Researcher: The target is the ribonuclease P protein component from Ichthyocystis: MTADNSLIKPRKNLLSPFKRSLCSVRKKSEFVSVYSSKPISVRSGPFKAYCSRETNPLFVRIGMVIPKKATVTSVRRNLVKRLIRECFRTRIRYLPIADIIVSLKGNVSSMPRRDIRNYVDHLFFLLSEEK

The starting nanobody, numbered sequentially, is: QVQLVESGGGSVQAGGSLRLSCVASGDTFGIYQMGWFRQAPGKEREGVAALTTEDGKTYYADSVKGRFTVSLDNAKNTVYLQMNSLKPEDTALYYCAALDVDDFDDEYGGPTMYWGQGTQVTVSA

Predicted starting complex, target first:
């Protein structure tokens, strides 16, 4: 049954450590750089977003600041992150080419999911108007 | 999946020119941005030039403006980096990159960036 057709796989096609990555703002120094650049900011209810072309004029990136105290549970925190990602995904073609930080500034632990979604949707609409 | 293959690297003297090419293959429909990063030994990878595929608008790091030109041939799924007036500080491993807006990570959010293996550019004084 086993055929002797074991080709020597090309070892030089090994995946590079950088084949795939996330295009996101993650390091503390990257957040500090955005805040220090006098970013454009917009607000939608408990959410605020910062947008800085100075820190990244080339590729769009997103970072999030979703404090545990504003969501209380990990389930709620993950919901907020997912809603932000989905809105970013659907609107990325209209966003500025910039570093974007989305911060949750108010408590949403008792907020209905629909209201959180609506505030996040509106936040990204406002960002798209800042082109 | 998207695969990116760079070519065109080499050694030149300061003031010289090189043209890098990067061919994208695979499921390229979702690619929104393409461009070039570089990494010198002991330094962090930095962006060099990028374009948006829909309208061809280009973006450059300050250190290369006026010397480098990024362009796209949609028919060949190939992005180019024309590098003129090269300086020793341009010496680096140059990576092609492509941002795929149809490929998001559900956990941390953000589009996937695909990378090539890199092509070396060496500029001697």

Modeller: All structures and outcomes here are computed from modelled interfaces rather than measured.

Researcher: What do E107R, P111W and M113Y do in CDR3?

Modeller: The variant ranks far lower, with no reliable pose. In the template, the starting design, Glu107 has no lasting contact, but Pro111 and Met113 form backbone hydrogen bonds with target Cys23 and Ser21. Bulky rings may disrupt that pairing.

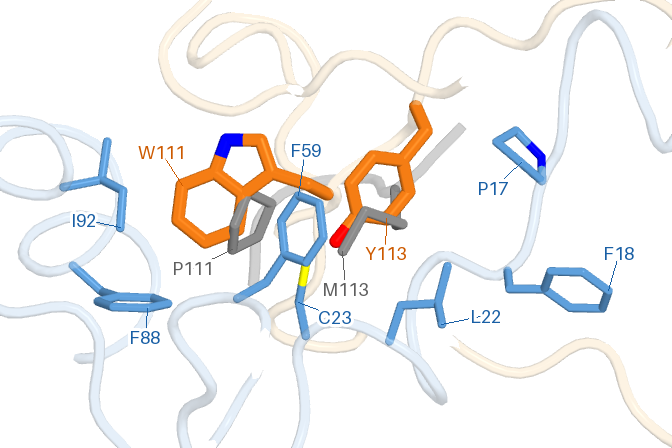
M113Y and P111W near target Cys23, Phe59 and Phe88, with old side chains gray, new ones orange and target residues blue. Only one of the repeated predictions is pictured each time, with dashes for its possible hydrogen bonds; some don't hold up in repeat predictions, and the text doesn't count them.

Researcher: And G35S in CDR1, with L99F and P111L in CDR3?

Modeller: They are strongly disfavored by the calculation, and the pose is uncertain. Leu99 normally rests against target Cys23 and Phe59, Gly35 grazes Phe59, and Pro111 meets Phe88 and Ile92. Larger residues may crowd these nonpolar contacts.

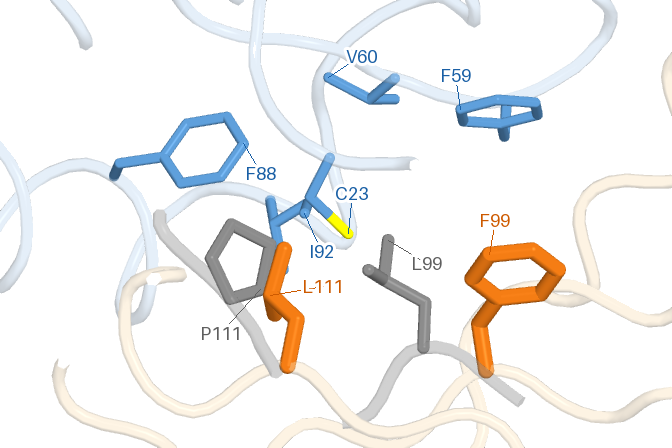
P111L and L99F near target Cys23, Phe59 and Phe88.

Researcher: What about D103Y and G109D, both in CDR3?

Modeller: They are predicted to be tolerated, without gain, so the template stays. Tyr103 hydrogen-bonds to target Arg20, where Asp103 made a salt bridge. Binder Asp105 takes over that bridge, perhaps compensating. Asp109 only grazes target Arg85, and binder Phe104 loses target Phe88.

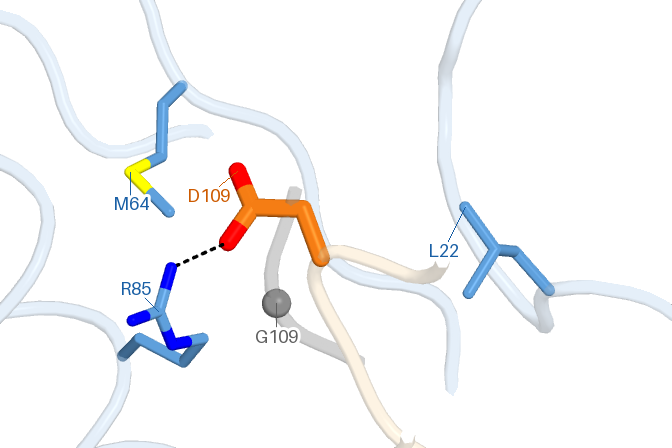
G109D near target Leu22 and Arg85.

Researcher: How do G35K, F104W and Y114E fare?

Modeller: They rank far lower, without a dependable pose. The template's CDR3 sets Phe104 against target Phe88 and Arg89, and Tyr114 against Arg20. Lysine may also fit poorly beside target Phe59, but no replacement is isolated.

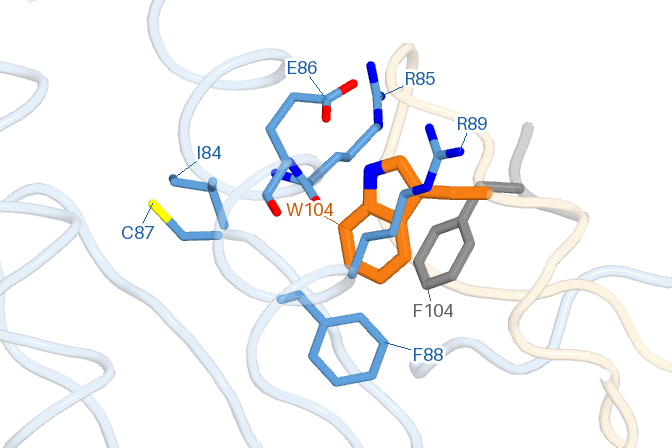
F104W, laid onto the earlier pose, near target Phe88 and Arg89.

Researcher: Suppose G109D comes with D105G?

Modeller: That variant is predicted to bind more weakly. Asp109 now forms a salt bridge with target Arg85, but Gly105 loses the aspartate's contact with target Leu22. The lost packing, or a more flexible loop, may outweigh the new charge pair.

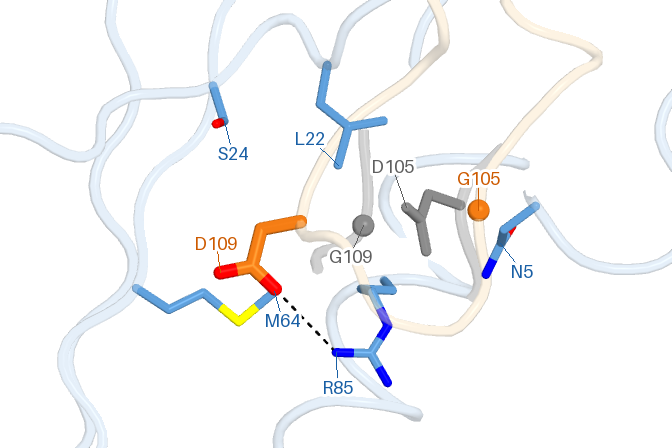
G109D and D105G near target Leu22 and Arg85.

Researcher: What of L99Y, D102S and G110D in CDR3?

Modeller: They are predicted to be very damaging, leaving the pose unresolved. Asp102 only brushed target Arg89. Leu99 and Gly110 lay by target Cys23, in largely nonpolar surroundings that may not suit a tyrosine or a charge.

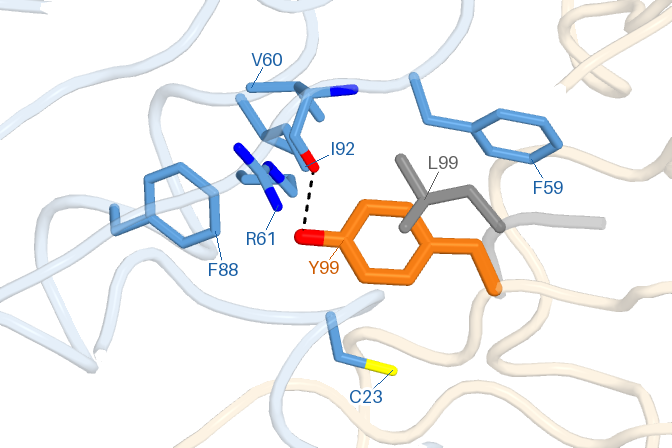
L99Y near target Cys23 and Phe59.

Researcher: And Y32E and G35M in CDR1, with G109D?

Modeller: The variant is far inferior by the score, with no trustworthy pose. G109D was tolerated in another combination, so suspicion falls on CDR1: glutamate removes the ring lying against target Arg93, and methionine adds bulk near target Phe59.

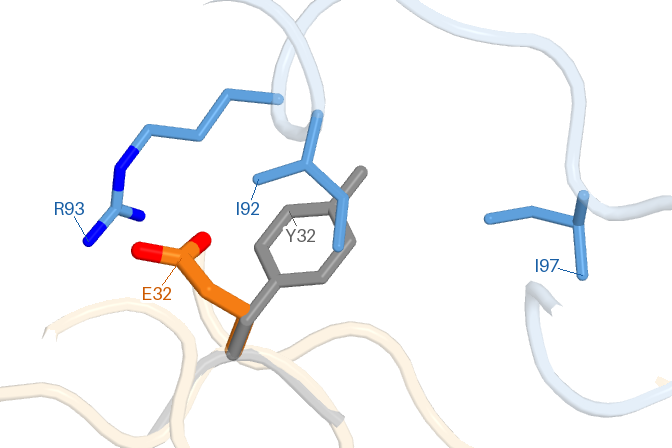
Y32E, laid onto the earlier pose, near target Ile92 and Arg93.

Researcher: How about Y32A, F104Y and G109S?

Modeller: They rank far lower, and no pose is convincing. Alanine cannot cover target Arg93 as Tyr32 did, and Tyr104 adds a hydroxyl to the ring that met target Phe88. Either could matter, as could losing the flexibility of Gly109.

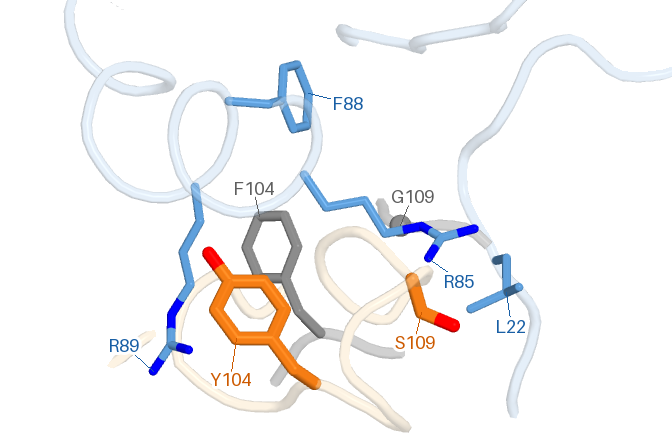
F104Y and G109S, laid onto the earlier pose, near target Arg85, Phe88 and Arg89.

Researcher: What happens with Y32G, V101I and D105L?

Modeller: Binding is predicted to be much weaker, with the binder's placement uncertain. In the template, these positions touch target Arg93, Ile92 and Leu22, respectively. Tyr32's ring may matter, though it is never replaced alone.

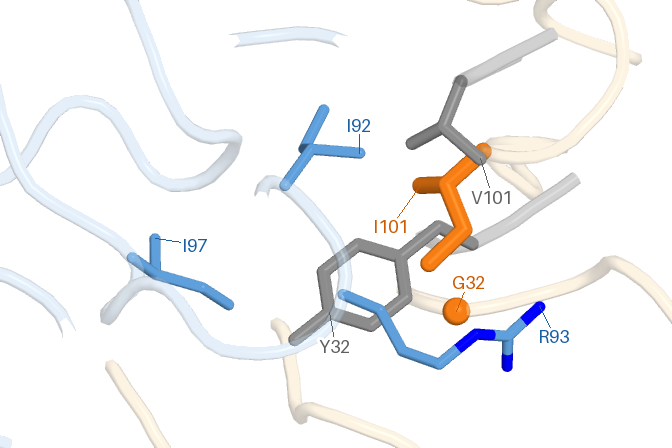
V101I and Y32G near target Ile92 and Arg93.

Researcher: And D102W with Y114E?

Modeller: This variant ranks about level and is not kept. Trp102 lies against target Arg89, which aspartate only brushed, while binder Tyr32 and Val101 gain hydrogen bonds. Glu114 loses tyrosine's contact with target Arg20, despite their opposite charges. Gains and loss may cancel.

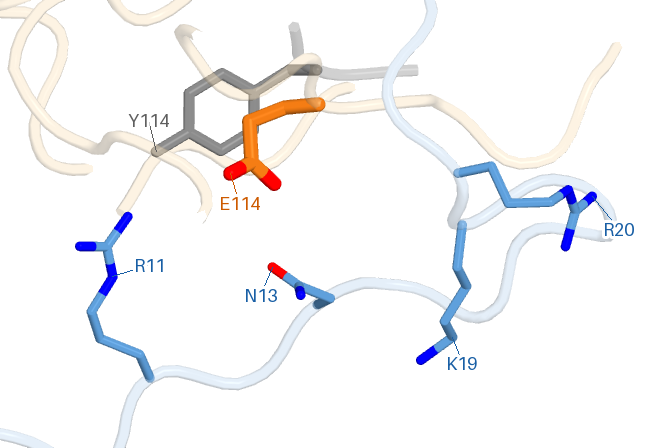
Y114E near target Lys19 and Arg20.

Researcher: What about Q33I, E54Y and Y108W, one in each CDR?

Modeller: The calculation strongly disfavors them and finds no reliable pose. Isoleucine cannot reproduce Gln33's hydrogen bonds to the target backbone at Leu58 and Val60, and tyrosine cannot keep Glu54's salt bridge with target Arg93. Those losses are plausible causes, since Tyr108 made only marginal contact.

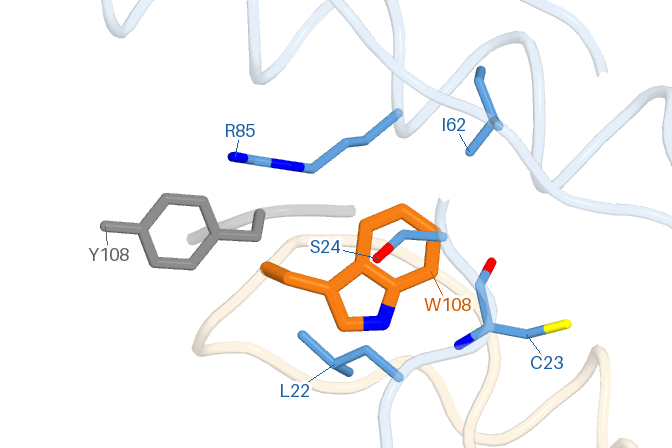
Y108W, laid onto the earlier pose, near target Leu22 and Arg85.

Researcher: And V101T, Y108N and P111E?

Modeller: They are far inferior by the score, and the pose is again doubtful. Val101 and Pro111 both touched target Ile92, and Pro111 also Phe88. Polar or charged groups probably suit that oily helix face poorly.

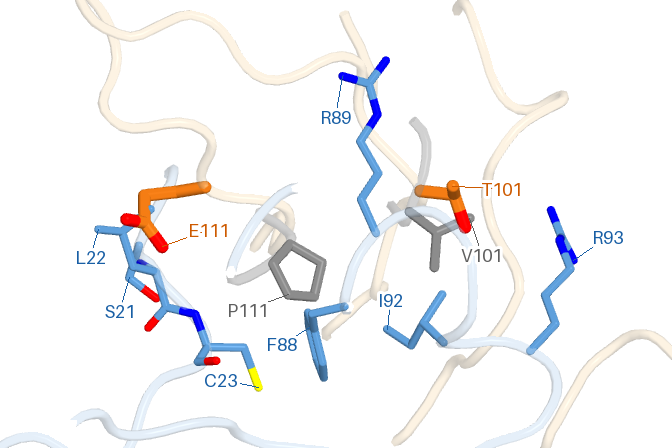
P111E and V101T, laid onto the earlier pose, near target Phe88 and Ile92.

Researcher: How does T52V in CDR2 fare with D106S and Y108H in CDR3?

Modeller: The variant is predicted to be advantageous and becomes the template. Val52 settles against target Ile97, which threonine only grazed, and trading a hydroxyl for a methyl plausibly suits that nonpolar neighbour. His108 likewise contacts target Leu22 more fully than tyrosine did. Ser106 gives up a backbone hydrogen bond to target Arg85. The three share the credit.

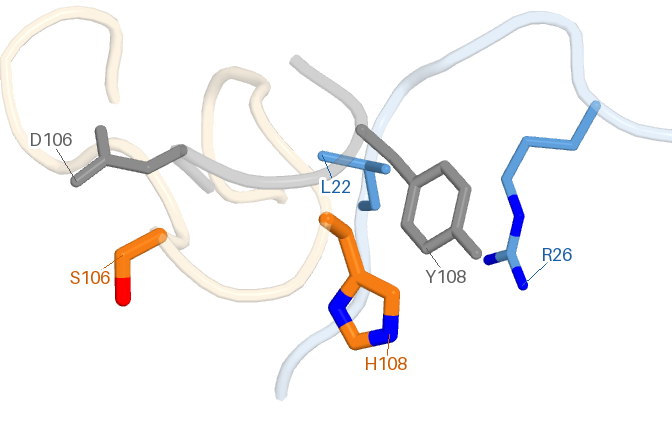
Y108H and D106S near target Leu22 and Arg26, with the old binder laid onto the new pose.

Researcher: On that template, what do G109I and M113N do?

Modeller: They rank lower, and the pose shifts. Ile109 gains contacts with target Arg82, Arg85 and Glu86, but Asn113 moves onto target Leu22, losing methionine's contact with Phe59 and its backbone bond to Ser21. Binder Tyr114 loses target Arg20, and Trp115 its bond to Ser21. The new contacts apparently cannot repay the disturbed strand pairing.

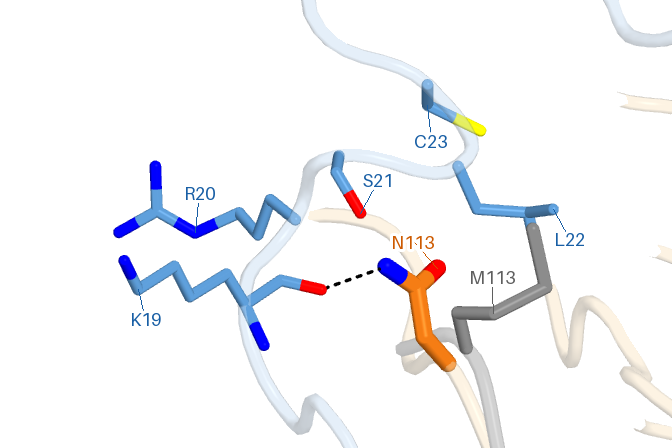
M113N near target Ser21, Leu22 and Cys23, with the old binder laid onto the new pose.

Researcher: And T112L with M113L?

Modeller: This pair is predicted to bind more tightly and joins the template. Leu112 keeps threonine's contact with target Arg20 and adds Leu22. Leu113 preserves the backbone bond to target Ser21 and touches Cys23 as well as Phe59. Binder Tyr60 also gains a backbone hydrogen bond to target Asn56. Together, the leucines probably improve nonpolar packing while preserving the pairing.

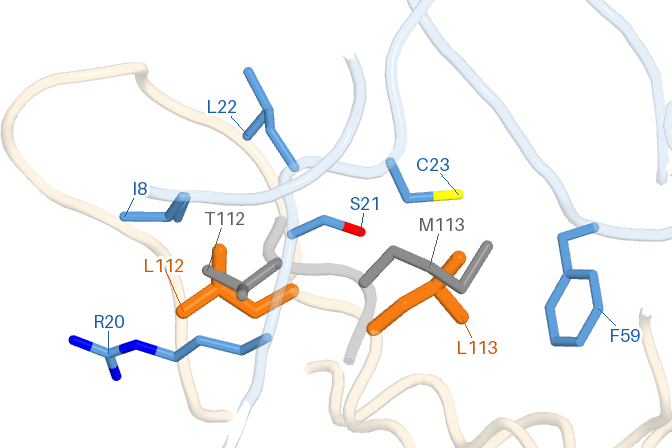
M113L and T112L near target Arg20, Leu22, Cys23 and Phe59.

Researcher: What about V52P, L112E and Y114R?

Modeller: They are predicted to be very damaging, with no dependable pose. Proline may distort CDR2 beside target Ile97, glutamate puts charge where leucine met target Leu22, and Arg114 may repel target Arg20. Their effects cannot be separated.

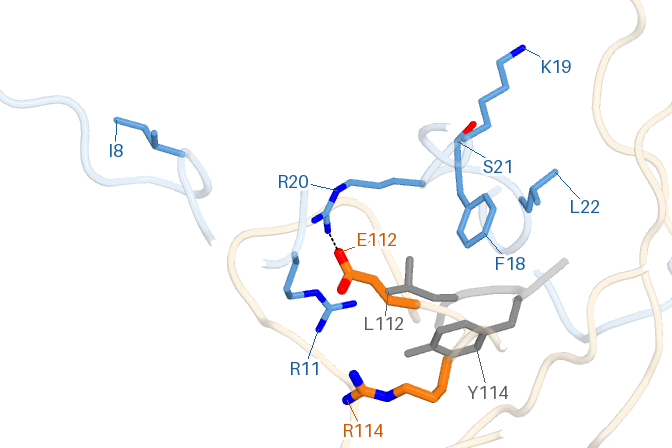
L112E and Y114R near target Arg20 and Leu22.

Researcher: Which design is best overall?

Modeller: The one carrying T52V, D106S, Y108H, T112L and M113L, which ranks far above the start and has a confidently predicted interface: QVQLVESGGGSVQAGGSLRLSCVASGDTFGIYQMGWFRQAPGKEREGVAALVTEDGKTYYADSVKGRFTVSLDNAKNTVYLQMNSLKPEDTALYYCAALDVDDFDSEHGGPLLYWGQGTQVTVSA

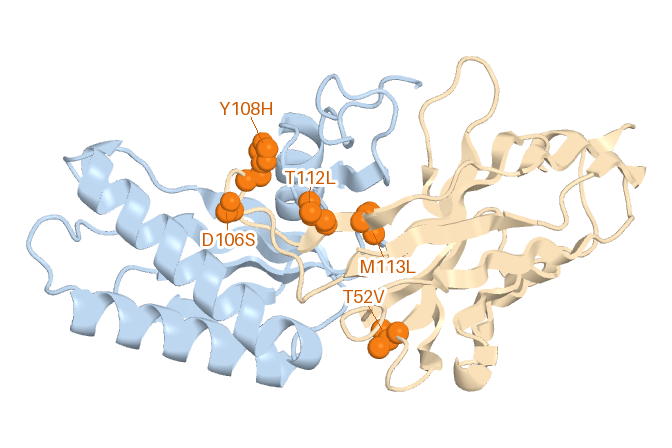
The final complex, with the target pale blue, the binder pale orange and changed side chains as orange spheres.

Researcher: What does this target want from a binder?

Modeller: The predictions favor backbone pairing of binder Pro111, Leu113 and Trp115 with target Cys23, Ser21 and Lys19. They favor aliphatic side chains at binder positions 52, 99, 101, 112 and 113, covering target Ile97, Phe59, Ile92, Leu22 and Cys23, with His108 also against Leu22. The best design keeps the rings of Tyr32 and Phe104 against target Arg93 and Phe88, Gln33's hydrogen bonds, and salt bridges from Glu54 and Asp103 to target Arg93 and Arg20.

The predictions argue against enlarging binder Gly35 or Leu99, replacing Tyr32 or Pro111, and putting polar side chains at 101 or 113. Those warnings all come from combined replacements, so each is an inference.